# Notebook: minibinder replacements against a LytR/AlgR-family response regulator

P104 was the most distinctive residue of this site: a rigid proline in a target loop, followed by V105, H106 and E107, where a helix began. Beside it ran another helical stretch offering L11, V15, I18 and M19 as a greasy stripe, with the polar residues K10, D14 and Q22 around it. The target was a LytR/AlgR family response regulator transcription factor from Lysinibacillus, and the sequence used may be one domain of it. All structures and binding effects below were computed from models; none had been tested at the bench.

Target sequence: MNIMIVDDEKLAIDVLTIMVKQLAQFQINIKGTFTNSTEALQFLEKEIIDVVFLDIEMIDTHGMQLAKLLLHKQPSLQIIFVTAHTQFAVEAFEVEATDYLLKPVHEKRLIIALTKAQKNGRYGGAEG

The binder was a 76-residue minibinder that met the site mainly with its β-strands. Its L26, L33 and L35 covered the helix stripe, Y51 and Y53 lay against P104, and K54 formed a salt bridge with E107.

Starting binder sequence: GVPFDIKDPPLEVIFNESKNGQKAVLLNYKNGLILVIRKKDENGKIRYSIYDYKKDEKEFISEERFKEISDYYRSQ

In silico complex, binder last:
Amino acid sequence: MNIMIVDDEKLAIDVLTIMVKQLAQFQINIKGTFTNSTEALQFLEKEIIDVVFLDIEMIDTHGMQLAKLLLHKQPSLQIIFVTAHTQFAVEAFEVEATDYLLKPVHEKRLIIALTKAQKNGRYGGAEG
Amino acid sequence: GVPFDIKDPPLEVIFNESKNGQKAVLLNYKNGLILVIRKKDENGKIRYSIYDYKKDEKEFISEERFKEISDYYRSQ
Repeated sequence: MNIMIVDDEKLAIDVLTIMVKQLAQFQINIKGTFTNSTEALQFLEKEIIDVVFLDIEMIDTHGMQLAKLLLHKQPSLQIIFVTAHTQFAVEAFEVEATDYLLKPVHEKRLIIALTKAQKNGRYGGAEG
Repeated sequence: GVPFDIKDPPLEVIFNESKNGQKAVLLNYKNGLILVIRKKDENGKIRYSIYDYKKDEKEFISEERFKEISDYYRSQ
């Protein structure tokens, strides 16, 4: 499972990186971590990614807008939002996000989100 | 809790500092992750806390305790 992490807070990236690496059952490969939307979009032009972890409230770009741009580039991409806020959950379903995780991220919720992403990729694997 | 007890060495220690003056020490244990952090709360006041990601437990600590923990791990 090839993943990308996008969050303008380096600490959030470090925490999630450690947590996903501890989950051996998913065989995680972290292909890139980015603190800005431009680098994330440019990276996706060059790489096939299975899952993106995406913060909604970034300084430079609203993560919901970034999610739409990423899905335009790779329609089969699995998006897992990671945010401190509850108010965007409806919008996350409208863009067909795989899951929506509240910070601080709990291991149990992370496992559920990754299980969803893995199942979606298995059924739609030819697409992405 | 366990974050006050520094008897068990972590597998990895990560120091992090943000542009906003947030300072953090991540303690990566075999079966756990502890965050020791200095950050502003919603009112702009500086707070120090320990968060245990495995237990989902948060504890506020003093500035002196934060410096004691941070300095200990920086000297390793």

1. The first mutant carried the replacement D56N. Binder D56, on strand 5, had rested against target H106. Flagged for this mutant: a predicted gain in affinity over the parent sequence, by a plain margin. N56 kept the same contact with H106, so the contacts alone did not explain the gain. Asparagine is close to aspartate in size but uncharged, and losing a negative charge near the acidic E107 may have helped. D56N was carried forward.

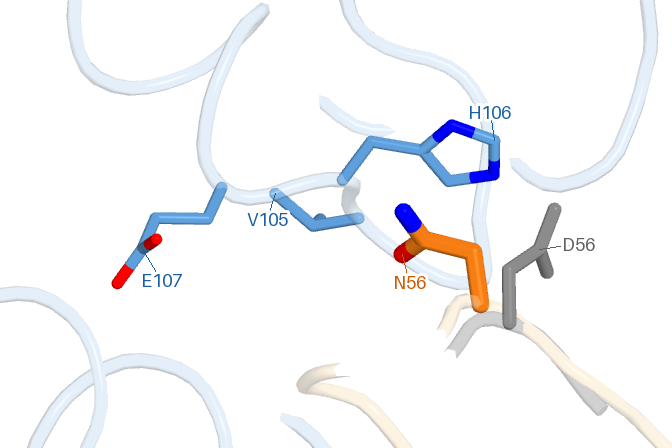
Close-up of D56N, with the old side chain in gray, the new one in orange and target residues V105, H106 and E107 in blue. Throughout, dashed lines are the polar contacts of just the one model drawn; the text counts only contacts that most of the models share.

2. The next mutant combined N28T and Y53H. On strand 2, N28 had touched I18 and hydrogen-bonded to Q22; in a loop, Y53 had covered V15, M19 and P104. The prediction for the pair was that it bound the target far worse. No trustworthy placement emerged, so the new contacts could not be read. Histidine is smaller and more polar than tyrosine, which may have suited those greasy neighbors poorly, but the two replacements were not separated. The parent sequence stayed.

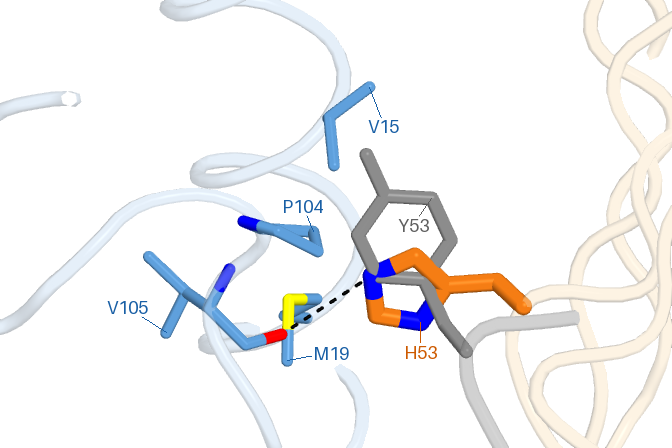
Close-up of Y53H beside target residues V15, M19, P104 and V105.

3. This mutant carried L33Y and E42P. L33, on strand 3, had packed against V15 and I18, while E42, in a loop, had no steady contact with the target. The pair was predicted to worsen binding severely, and the parent sequence was kept. The model did not settle on a dependable pose. Tyrosine may have been too bulky for the space leucine had filled, though a proline in the loop could also have disturbed the fold, and nothing here told the two apart.

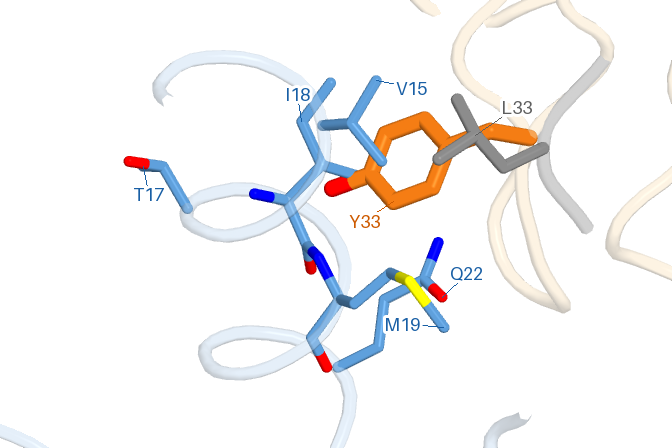
Close-up of L33Y, laid onto the earlier design's pose, near target residues V15, T17, I18, M19 and Q22.

4. A single replacement followed, A24I. A24 sat on strand 2, its small side chain against L11. After this change the binder was expected to show a large loss in affinity relative to the parent sequence, which therefore stood. The mutant had no reliable predicted pose. Isoleucine is greasy enough for L11 but much larger than alanine, so crowding was the likeliest reason.

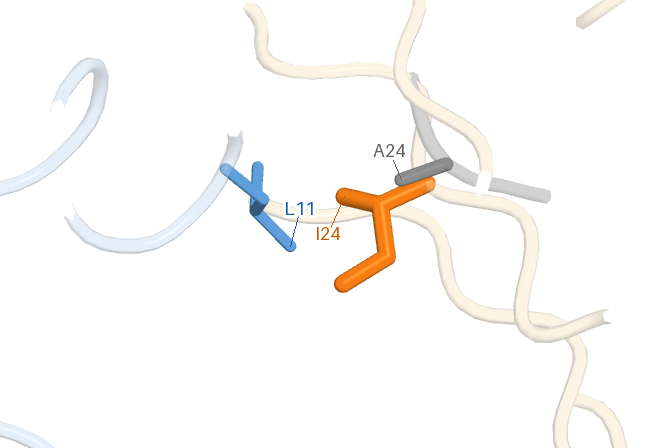
Close-up of A24I at target residue L11.

5. L26K was tried alone. L26, on strand 2, had packed against L11, D14 and V15. Once K26 was introduced, the modelled interaction between binder and target weakened greatly, and the replacement was dropped. No pose could be trusted. Lysine might have been drawn to the acidic D14, but a charged side chain was probably costly beside L11 and V15.

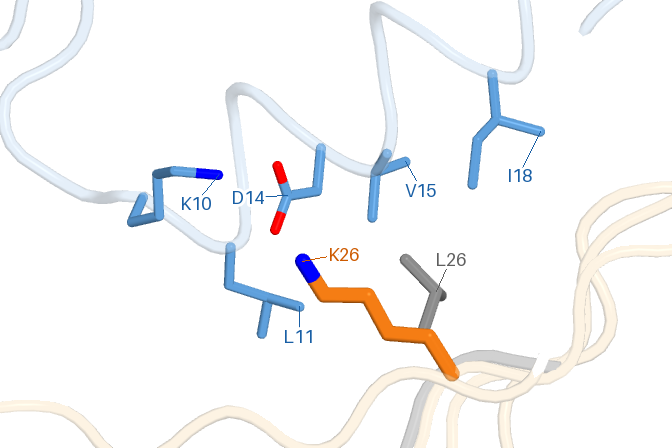
Close-up of L26K, laid onto the earlier design's pose, among target residues K10, L11, D14, V15 and I18.

6. Here I14K came together with Y53N. I14, on strand 1, had only grazed D14 and I18; Y53 had covered V15, M19 and P104. Relative to the parent sequence, predicted affinity was lowered by a wide margin, and neither replacement was kept. The interface could not be modelled with confidence. Asparagine lacks the ring that tyrosine had laid over this greasy patch, a plausible cause, although I14K may have contributed.

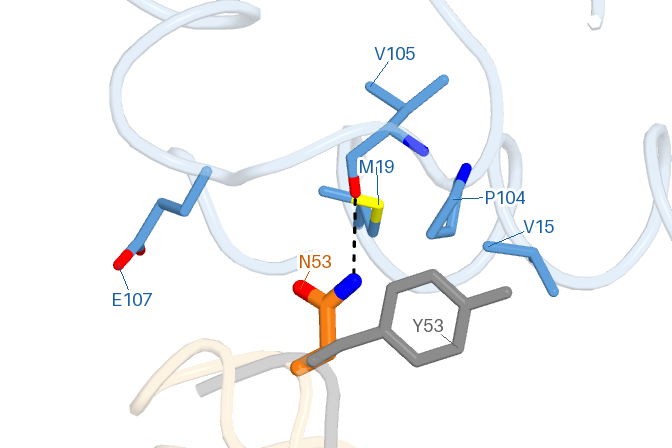
Close-up of Y53N with target residues V15, M19, P104, V105 and E107.

7. K30M changed a loop residue that had made no steady contact with the target. Flagged for this mutant: a large predicted loss in affinity against the parent sequence, which remained in place. The binder was modelled in a different pose, with M30 now against H106 and K108. A new contact had therefore not meant a better interface. Exposing a greasy methionine may have favored the alternative docking, though the contacts did not settle the matter.

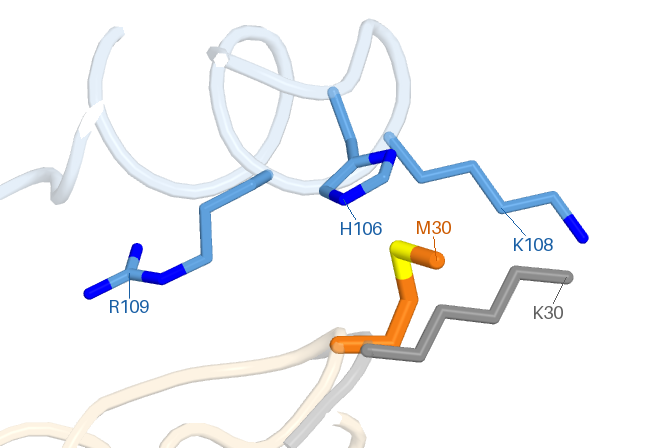
Close-up of K30M, with the old binder laid onto the new pose, near target residues H106, K108 and R109.

8. Position 26 was revisited with L26N. The parent's L26 still packed against L11, D14 and V15. By the model's estimate, the mutant bound the target far worse, and L26 was retained. Again there was no dependable pose. Asparagine is uncharged but polar and shorter in reach than lysine, so the likely fault was the loss of greasy surface against L11 and V15.

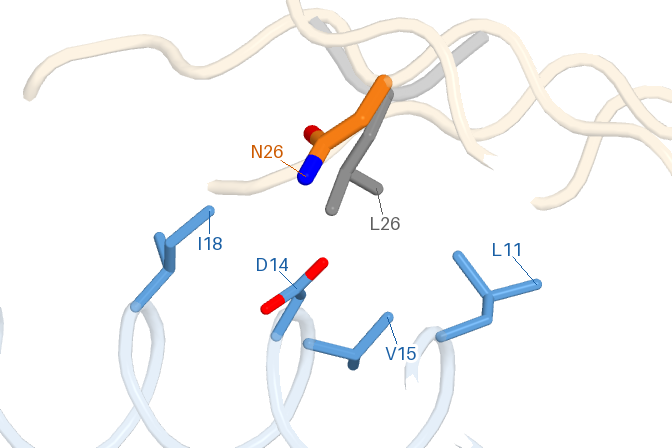
Close-up of L26N, laid onto the earlier design's pose, with target residues L11, D14, V15 and I18.

9. This mutant paired L33I with N56Y. L33 had packed against V15 and I18, and N56 against H106. The combination was predicted to worsen binding severely, so the parent sequence stood. Yet the contacts looked respectable: I33 met I18, M19 and Q22, while Y56 touched P104 and H106 and its side chain hydrogen-bonded to the backbone of P104. These contacts did not explain the loss, and the mutant could not show which replacement was responsible.

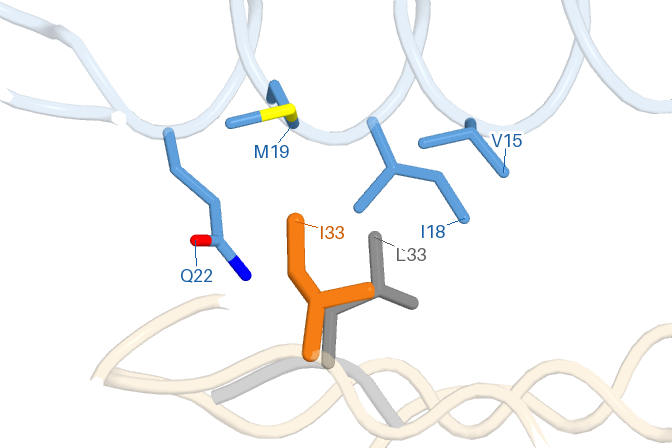
Close-up of L33I with target residues V15, I18, M19 and Q22.

10. Two changes on strand 1 came together, E12D and N16G. E12 had made only a faint contact with I18, and N16 had rested on L11. After them, the binder was expected to show a large loss in affinity relative to the parent sequence, and both were discarded. No firm pose was found. Glycine has no side chain to place against L11 and may also have loosened the strand, but E12D was not ruled out as a cause.

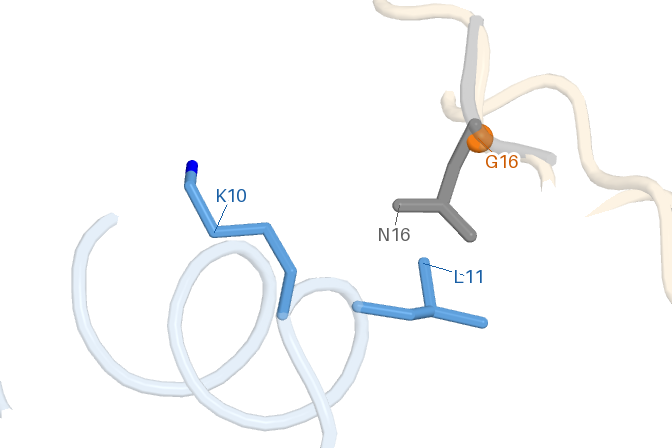
Close-up of N16G, laid onto the earlier design's pose, near target residues K10 and L11.

11. L26V was the mildest change yet at position 26, exchanging one greasy side chain for a slightly shorter one. L26 had touched L11, D14 and V15. Once V26 was in place, the predicted interaction with the target weakened greatly, and leucine was kept. V26 only skimmed L11 and I18 and no longer reached D14 or V15. Its shorter side chain probably left part of the surface uncovered.

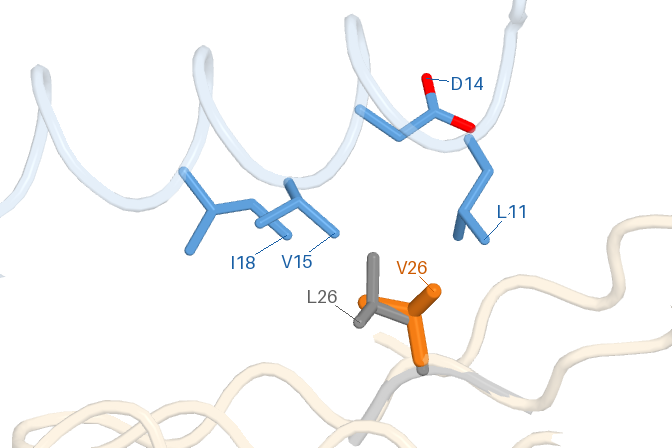
Close-up of L26V against target residues L11, D14, V15 and I18.

12. Y51L was made alone. Y51, on strand 4, had packed against P104. Relative to the parent sequence, predicted affinity was lowered by a wide margin, and Y51 stayed. L51 still touched P104, so mere contact was not enough. Leucine lacks the flat aromatic ring that generally pairs well with proline, which may account for the loss.

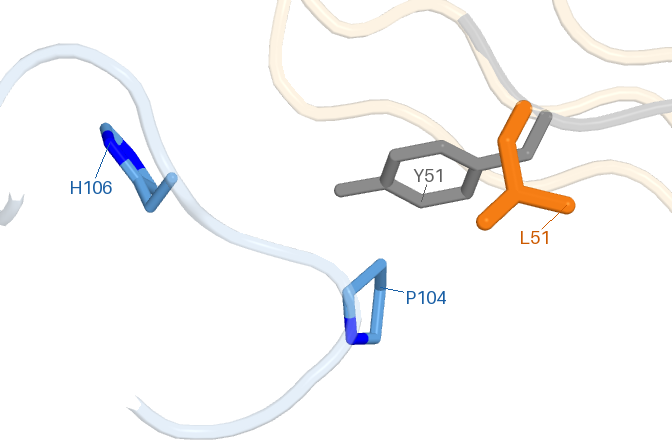
Close-up of Y51L at target residues P104 and H106.

13. L26F and Y51F were introduced together. L26 had packed against L11, D14 and V15, and Y51 against P104. Flagged for this mutant: a large predicted loss in affinity against the parent sequence, which was left unchanged. No placement could be trusted. Phenylalanine is greasy but bulkier than leucine, so a poor fit at position 26 was possible; the effect of removing the tyrosine hydroxyl at position 51 could not be separated from it.

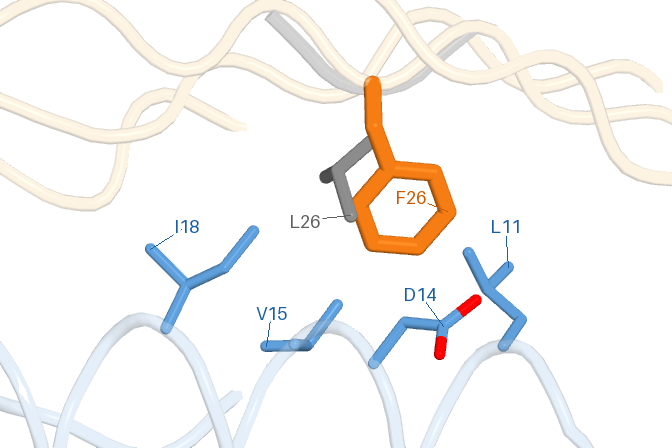
Close-up of L26F, laid onto the earlier design's pose, beside target residues L11, D14, V15 and I18.

14. Two neighbors in the loop changed here, Y53L and K54F. Y53 had covered V15, M19 and P104, and K54 had held a salt bridge with E107. The mutant was predicted to bind the target far worse, and both original residues were kept. The model gave no reliable pose. Phenylalanine cannot form a salt bridge with E107, a likely part of the cost, but Y53L had changed at the same time.

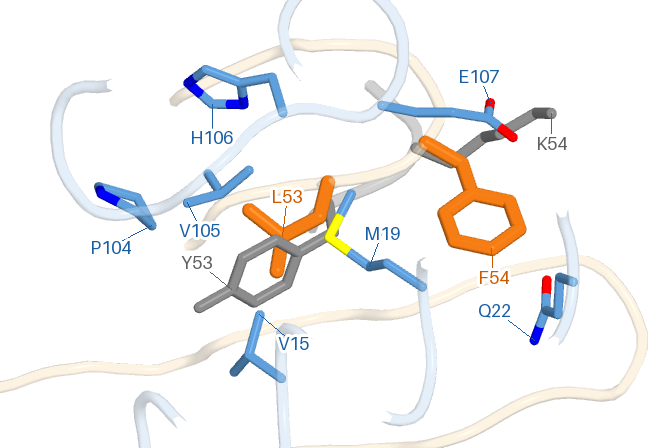
Close-up of Y53L and K54F, with target residues V15, M19, Q22, P104, V105, H106 and E107.

15. N56H was tested alone, replacing the asparagine that rested against H106. It was predicted to leave binding about the same, and N56 was retained. H56 kept the contact with H106. Histidine is larger than asparagine but, like it, can be neutral and polar, which may be why the exchange was tolerated.

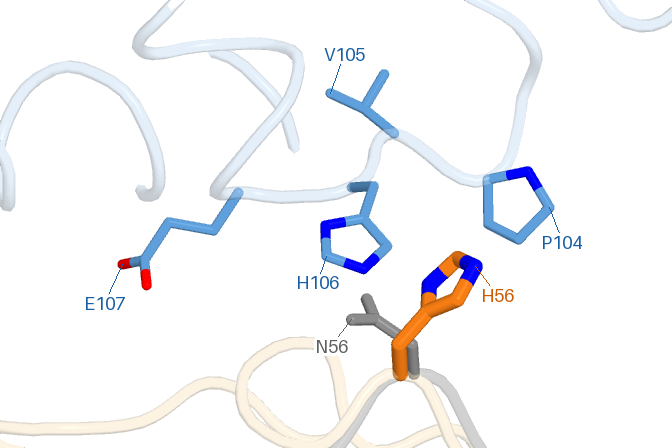
Close-up of N56H near target residues P104, V105, H106 and E107.

16. This mutant combined L26Y with K54E. L26 had packed against L11, D14 and V15; K54 had formed the salt bridge with E107. After both changes, the binder was expected to show a large loss in affinity relative to the parent sequence, which remained. The predicted pose had shifted: Y26 packed against T86, its side chain hydrogen-bonding to that residue's backbone, and E54 had no steady partner. Putting a negative charge where K54 had faced E107 probably discouraged the original docking, though L26Y may have mattered as much.

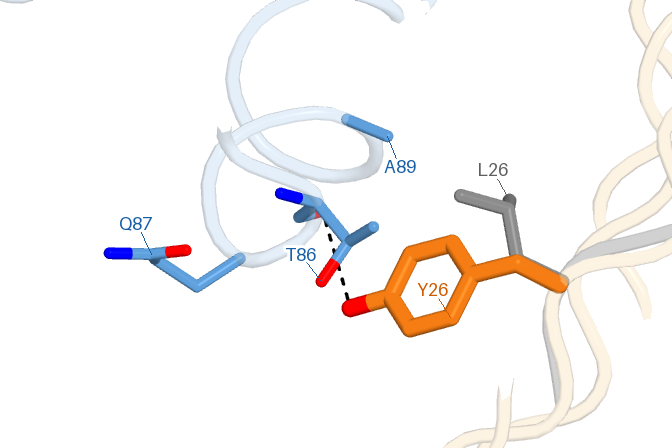
Close-up of L26Y, with the old binder laid onto the new pose, near target residues T86, Q87 and A89.

17. N16Y and S18K were introduced together on strand 1. N16 had rested on L11, and S18 had made no steady contact with the target. Once both were in place, the predicted interaction with the target strengthened by a plain margin, and both were carried forward. Y16 packed against K10, L11 and D14 and hydrogen-bonded to D14, while K18 formed a salt bridge with E9. Some older contacts were lost: A24 with L11, L26 with D14, and the hydrogen bond from N28 to Q22. The new aromatic and charged contacts probably outweighed them, but the two replacements were not tested apart.

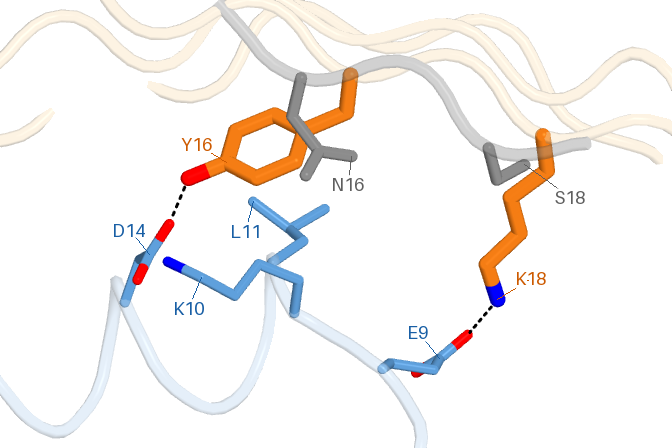
Close-up of N16Y and S18K with target residues E9, K10, L11 and D14.

This was the final mutant and the best overall, predicted to bind far better than the starting design. It carried D56N, N16Y and S18K.

Final binder sequence: GVPFDIKDPPLEVIFYEKKNGQKAVLLNYKNGLILVIRKKDENGKIRYSIYDYKKNEKEFISEERFKEISDYYRSQ

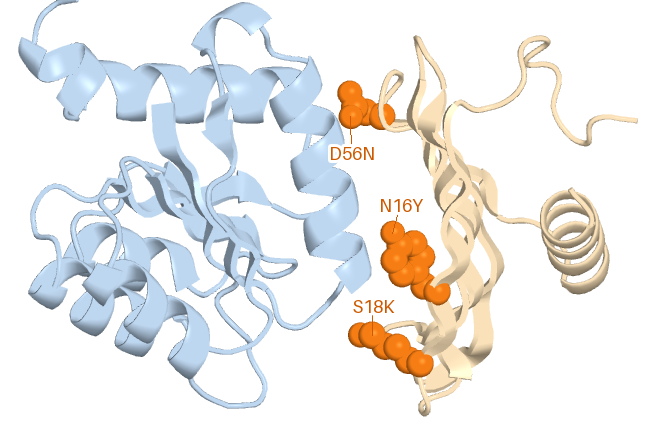
The whole final complex, with the target in pale blue, the binder in pale orange, and the side chains that differ from the start as orange spheres.

What this target wanted, as far as the predictions went, was a greasy center with well-placed polar contacts at its edges. The firmest lesson was at position 26. Leucine facing L11 and V15 was favored, and lysine, asparagine and even valine each carried a large predicted cost alone. Position 24 favored a small residue, since isoleucine was heavily penalized. Position 51 favored tyrosine against P104 over leucine. In the loop at position 30, lysine was preferred to methionine.

Other positions called for more caution, because their changes came in pairs. Keeping L33 against I18, Y53 over V15, M19 and P104, and K54 opposite E107 was the safer course, as every mutant altering them was predicted to fare far worse. At position 56, beside H106, neutral asparagine was favored over aspartate, and histidine did about as well. On strand 1, the predictions favored an aromatic residue at 16 that reached L11 and D14, together with a positive charge at 18 for E9, though how the gain divided between them remained unknown. What the predictions advised against was polar or misfitting side chains facing the helix stripe, negative charge facing E107, and the assumption that any new contact would raise the predicted affinity.